Ranked variants of a minibinder against an HPt domain protein

The target is an HPt (histidine-containing phosphotransfer) domain-containing protein from Bacillota.

Target sequence: MSALLTDLRGRGCDIDSAMTRFLNNEEFYAKLYKKFVADPAFEGLGEALDTQDADLAFRHAHTLKGLTANMGLTPLYDLVVKIVEPLREGNCKPELKKIYDELMEQMKVYRILAARDGE

Starting binder sequence: SEVERLRASFRRNPAGLWRIFYVLVAKKAHGEAEKEEAREIEAEVKGVIAIYKRNLDEEVAEVLANN

Predicted starting complex, target first:
Amino acid sequence: MSALLTDLRGRGCDIDSAMTRFLNNEEFYAKLYKKFVADPAFEGLGEALDTQDADLAFRHAHTLKGLTANMGLTPLYDLVVKIVEPLREGNCKPELKKIYDELMEQMKVYRILAARDGE
Amino acid sequence: SEVERLRASFRRNPAGLWRIFYVLVAKKAHGEAEKEEAREIEAEVKGVIAIYKRNLDEEVAEVLANN
């Protein structure tokens, strides 16, 4: 198992489920993981929350929910779900920005892991 | 039935992989270099999906043979 996948599993990610989907192709997973951490939906969600645009925020959050679920990124998925569900009902509460800030704090680590892969 | 559950399970895995590919790669490929990379990654996805379909056929055949 690659260092990336070992590190992700150690952070509580469901790597076994993700690898079933990727047929254990760790290099292919890593390729898509690097694109994931750079996806513009992360910053788009923050901007939409800042402008209280619940529909746009929901679209970004829903994108991240699907990506985190399919890539087995459980700690990120759990945070994103807490953002998605109020937005599904049109509720753009100030508390969502606090959850978003925690998401982005965790993303600092996930981005470091992407940058270190292949060293 | 066992066959129906098996088919449903195999469908979800390819669908998830297509969704990852679409969102992270295909949707954002605007320039020629990005489109070429997208075509290469799409070929990888299609290869994985073809293996899924073959494995599904083999598993279904085994289930039916054992019943």

All structures and binding effects described here are computed predictions, and none is measured.

Trial 1. Model output for p.Ile51Glu: greatly improved binding to the target relative to the starting design. Ile51, on binder helix 2, rests against target Leu23, whereas Glu51 only grazes target Asn25. Binder Asn13 and Leu17 now reach that leucine, while binder Ile20 loses target Leu32 and binder Leu24 loses target Lys35 and Asp39. Since the glutamate makes so little contact, the benefit may come from a shift that seats helix 1 against the target loop carrying Leu23. This variant becomes the parent sequence.

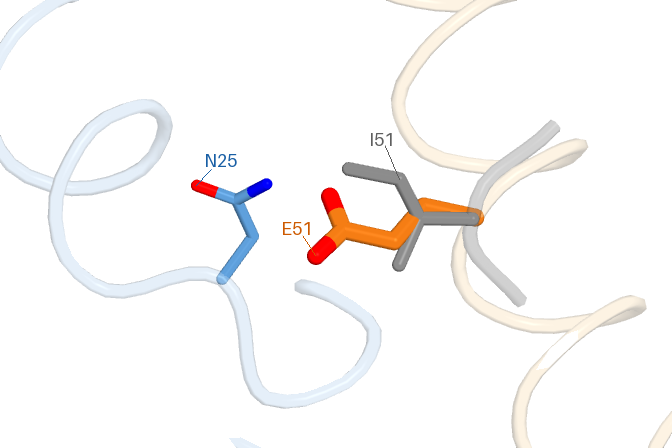
p.Ile51Glu near target Asn25, with the old binder laid onto the new pose, the old side chain in gray, the new one in orange and target residues in blue. These views use one predicted model apiece and draw its polar contacts as dashes; the text counts only contacts that most of the models share.

Trial 2. For variant p.Ile20Leu, predicted target affinity versus the parent sequence is much lower. On helix 1, Ile20 touches target Phe22 and Asn70. Leucine keeps these and adds target Leu32, Leu67 and Met71. Binder Asn13 and Leu24 also recover earlier partners, but binder Asn13 and Leu17 both leave target Leu23, and Leu17 loses target Phe28. In this background, moving the side-chain branch seems to buy local packing at the expense of the hold on the loop. Ile20 stays.

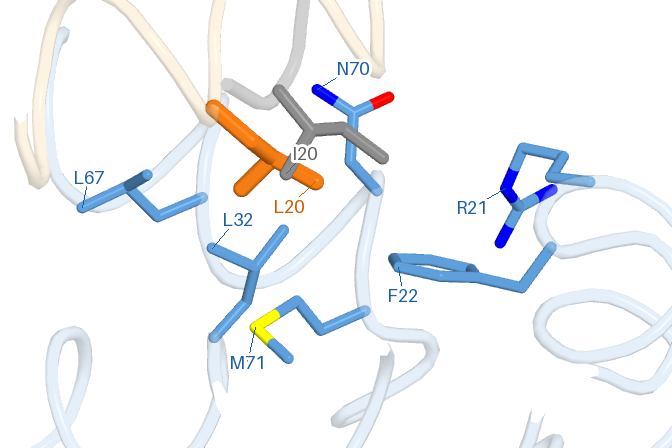
p.Ile20Leu among target Arg21, Phe22, Leu32, Leu67, Asn70 and Met71.

Trial 3. Variant p.Val45Leu gives a predicted affinity gain. Both side chains sit on helix 2 against target Phe28, and the longer leucine plausibly covers the aromatic ring better. Nearby, target Lys35 trades its contact with binder Ile41 for one with binder Leu24. The mutation joins Glu51 in the parent sequence.

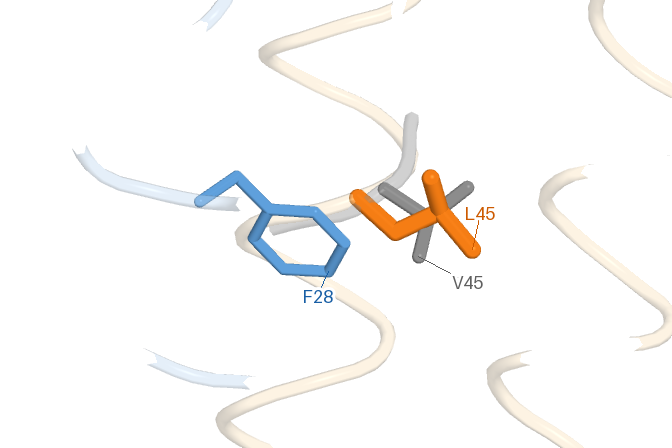
p.Val45Leu beside target Phe28.

Trial 4. The prediction flags p.Tyr52Gly as a possible no-op for affinity. The tyrosine on helix 2 leans on target Leu23, which glycine scarcely reaches. However, binder Phe10 now meets that leucine, and binder Asn13 settles against target Thr20 and hydrogen-bonds to its backbone. These additions may offset the missing ring. The parent sequence keeps Tyr52.

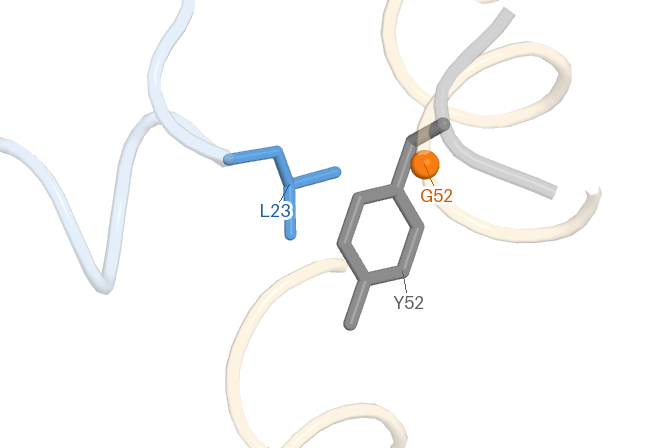
p.Tyr52Gly beside target Leu23.

Trial 5. Model output for p.Glu44Leu: severely impaired binding. Glu44, on helix 2, lies against target Phe28 and Lys31 and forms a salt bridge with the lysine. Leucine retains only the Phe28 contact. The likely cost is the lost charge pairing, which a hydrocarbon side chain cannot replace. The mutation is dropped.

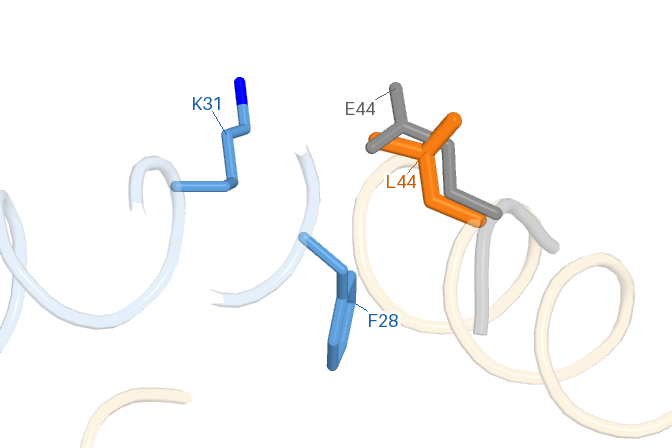
p.Glu44Leu with target Phe28 and Lys31.

Trial 6. For variant p.Lys28Pro, computed affinity is similar to that of the parent sequence. Binder Lys28, on helix 1, forms a salt bridge with target Asp39 and touches target Pro40. Proline has no lasting contact with the target. This charge pair therefore appears dispensable, perhaps because water competes for it. The parent sequence is unchanged.

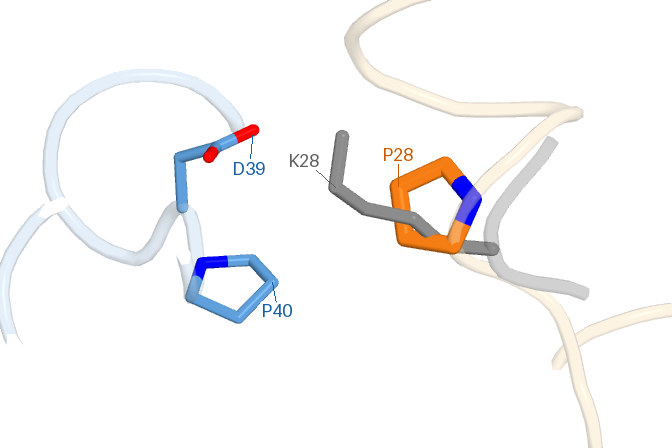
p.Lys28Pro with target Asp39 and Pro40.

Trial 7. Variant p.Asn13Met comes out near predicted affinity parity. In the current parent sequence, Asn13 on helix 1 has no stable partner on the target, while methionine extends to target Thr20 and Leu23. The added contact may be too modest to repay the cost of ordering a flexible side chain. Asn13 is retained.

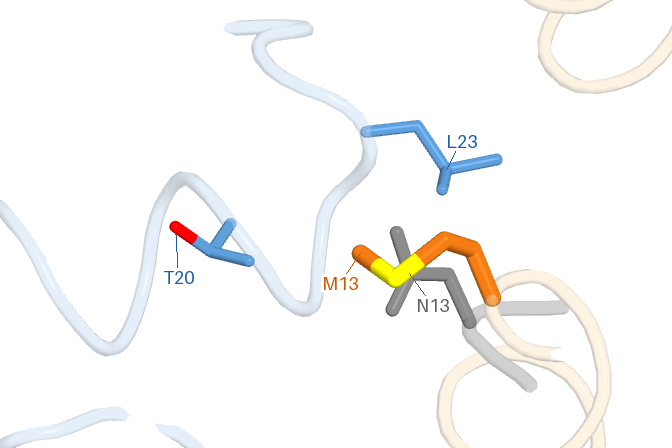
p.Asn13Met with target Thr20 and Leu23.

Trial 8. Flag on p.Glu44Tyr: a possible large loss of predicted affinity. Tyrosine replaces the carboxylate that pairs with target Lys31 with a bulky neutral ring, at a position next to target Phe28. The variant cannot be placed reliably on the target, so its contacts are unknown. Loss of the negative charge is a plausible cause shared with the leucine variant. Glu44 stays.

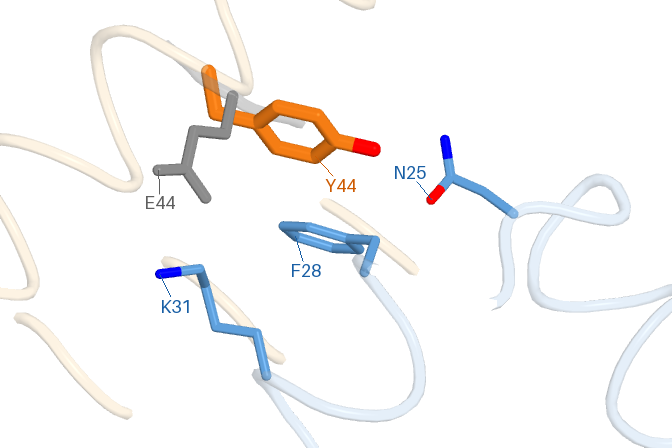
p.Glu44Tyr laid onto the earlier design's pose, with target Asn25, Phe28 and Lys31.

Trial 9. Model output for p.Tyr52Met: strongly impaired binding. Tyr52 contacts target Leu23, but the methionine variant has no trustworthy bound arrangement to compare with it. Removal of the ring is not a sufficient explanation, because glycine is tolerated, and the cause remains open. The mutation is not carried forward.

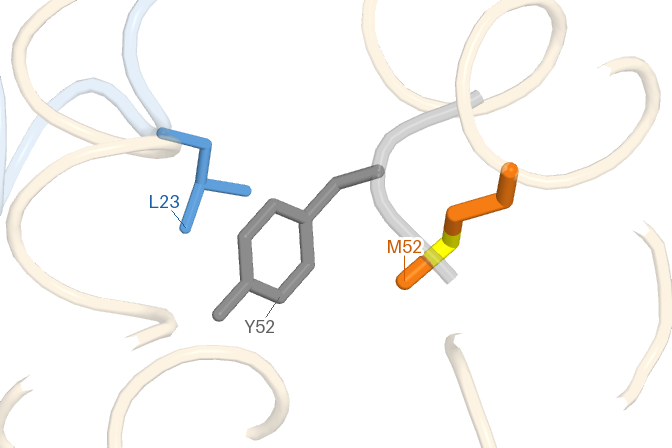
p.Tyr52Met laid onto the earlier design's pose, with target Leu23.

Trial 10. For variant p.Tyr52Trp, expected affinity versus the parent sequence is about the same. Tryptophan lies against target Leu23 just as tyrosine does. Either aromatic face seems to serve that leucine, and the larger ring finds no new partner. The parent sequence keeps its tyrosine.

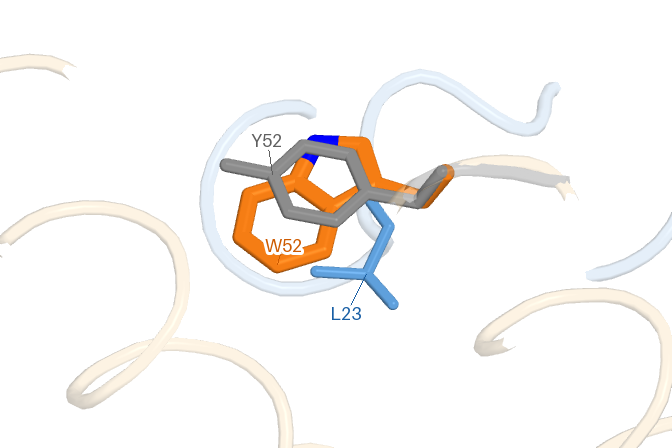
p.Tyr52Trp beside target Leu23.

Trial 11. Variant p.Pro14Val gives a large predicted affinity gain. Pro14, on helix 1, makes no persistent target contact, and valine only brushes target Leu23. The clearer change is next door, where binder Asn13 now meets target Thr20 and Arg21 and hydrogen-bonds to the Thr20 backbone. Binder Leu17 loses target Phe28. Proline restricts the backbone and lacks an amide hydrogen, so replacing it may let this part of the helix sit better against the target. Val14 enters the parent sequence alongside Leu45 and Glu51.

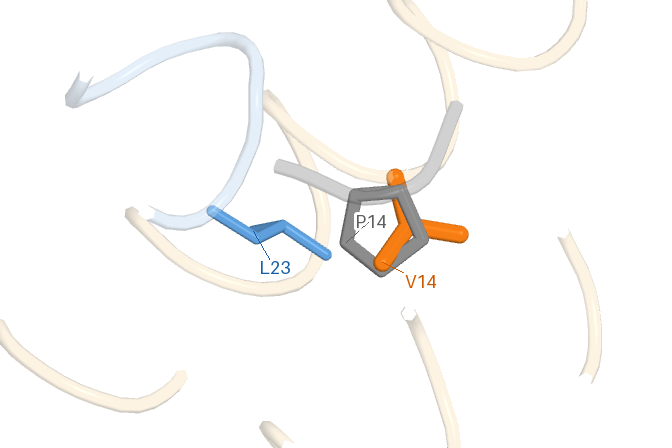
p.Pro14Val near target Leu23.

Trial 12. The prediction flags p.Tyr52Ile for a possible large affinity loss. Isoleucine preserves the contact with target Leu23, but the surrounding interface shifts. Binder Ile20, Val25 and Glu51 pick up target Met71, Lys35 and Leu23, respectively. Meanwhile, binder Asn13 loses target Thr20, hydrogen bond included, and binder Leu17 leaves target Leu23. The weaker hold of helix 1 on this stretch may account for the result. As with methionine, a sizeable nonaromatic side chain at position 52 seems to disturb the fit in a way that glycine and the rings do not. The mutation is dropped.

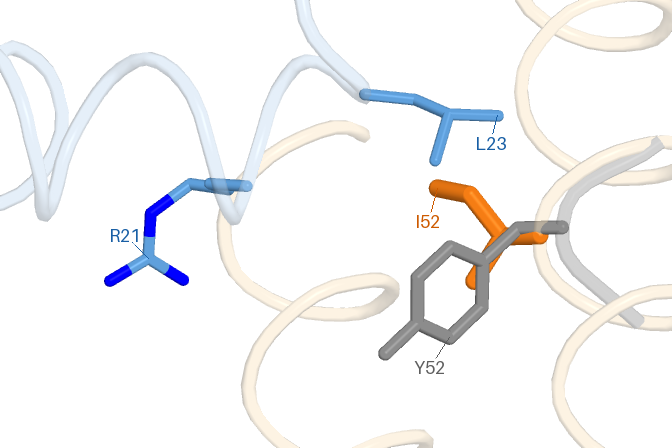
p.Tyr52Ile with target Arg21 and Leu23, the old binder laid onto the new pose.

Trial 13. Model output for p.Leu17Gln: greatly impaired binding. Leu17, on helix 1, nestles against target Arg21, Phe22 and Leu23. Glutamine still touches Phe22 and Leu23 and makes a hydrogen bond to the Arg21 backbone. However, binder Asn13 loses its packing against target Thr20 and Arg21, and binder Ile20 loses target Phe22. The new bond probably cannot pay for placing a polar amide among hydrophobic side chains and loosening its neighbours. Leu17 stays.

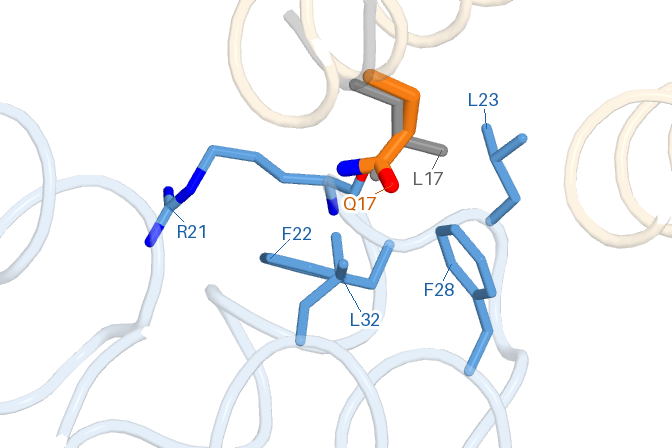
p.Leu17Gln among target Arg21, Phe22, Leu23, Phe28 and Leu32.

Trial 14. For variant p.Gly16Ile, modelled affinity is similar to that of the parent sequence. Gly16, on helix 1, has no consistent target partner. Isoleucine reaches target Arg21 and Asn70, while binder Asn13 loses its packing against target Thr20. The new partners are polar and may offer little reward for a hydrophobic side chain. Gly16 is retained.

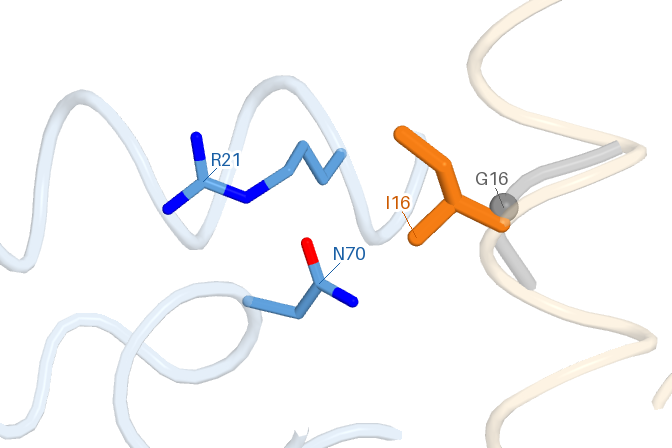
p.Gly16Ile with target Arg21 and Asn70.

Trial 15. Variant p.Asn13Ser yields approximate parity in predicted affinity. Both residues hydrogen-bond from helix 1 to the backbone of target Thr20 and touch target Arg21, although serine exchanges packing against Thr20 for contact with target Leu23. A small hydroxyl appears able to do the amide's job here. The parent sequence is unchanged.

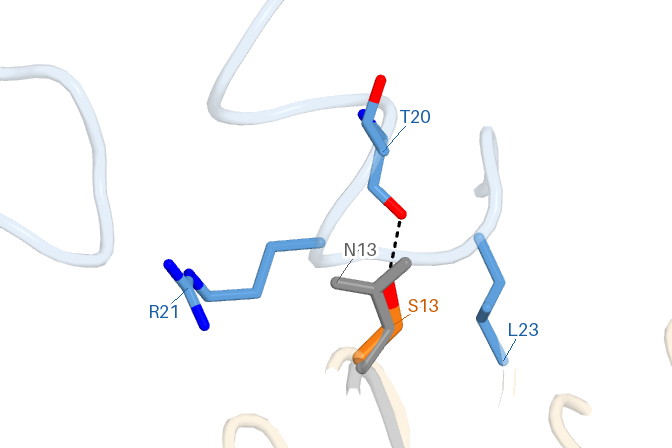
p.Asn13Ser with target Thr20, Arg21 and Leu23.

Trial 16. Flag on p.Ile20Leu, now in a parent sequence carrying Val14 and Leu45: a possible no-op for predicted affinity. Leucine touches target Phe22 and Asn70, as isoleucine does. Some packing is lost between binder Asn13, Leu24 and Glu44 and target Thr20, Asp39 and Lys31, respectively. Unlike in trial 2, binder Leu17 stays on target Leu23, which may explain the tolerance. Neither intervening mutation can be credited alone. Ile20 is kept.

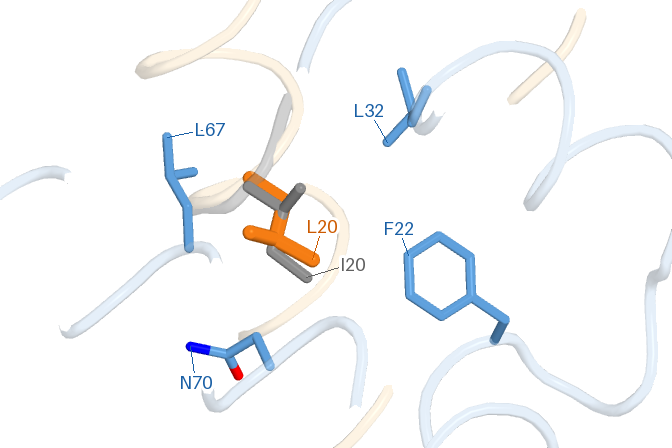
p.Ile20Leu with target Phe22, Leu32, Leu67 and Asn70.

The best design of the series carries p.Pro14Val, p.Val45Leu and p.Ile51Glu, and its predicted binding is far better than that of the start.

Final binder sequence: SEVERLRASFRRNVAGLWRIFYVLVAKKAHGEAEKEEAREIEAELKGVIAEYKRNLDEEVAEVLANN

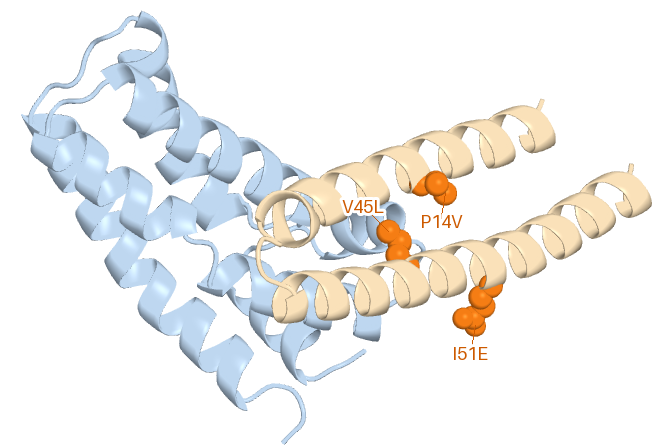
The whole final complex, with the target in pale blue, the binder in pale orange and the side chains that differ from the start as orange spheres.

The predictions favor a binder that covers target Phe22, Leu23 and Phe28 with hydrophobic side chains. On binder helix 1, this means leucine rather than polar glutamine at position 17, and isoleucine at 20, where tolerance of leucine depends on the background. Valine is preferred to proline at 14, and either asparagine or serine at 13 can bond to the target Thr20 backbone. Binder Phe10, Val23, Leu24, Ile41 and Val48 supply further nonpolar contact, and binder Glu37 pairs with target Lys35, although none of these positions is varied.

On binder helix 2, the predictions favor glutamate at 44 opposite target Lys31, leucine at 45 against target Phe28, and glutamate over isoleucine at 51. They disfavor leucine or tyrosine at 44 and methionine or isoleucine at 52, where tyrosine, tryptophan and glycine all serve. The salt bridge from binder Lys28 and extra bulk at 13 or 16 make little computed difference. Above all, the predictions argue against gaining contacts elsewhere at the cost of helix 1's fit against the target stretch from Thr20 to Leu23.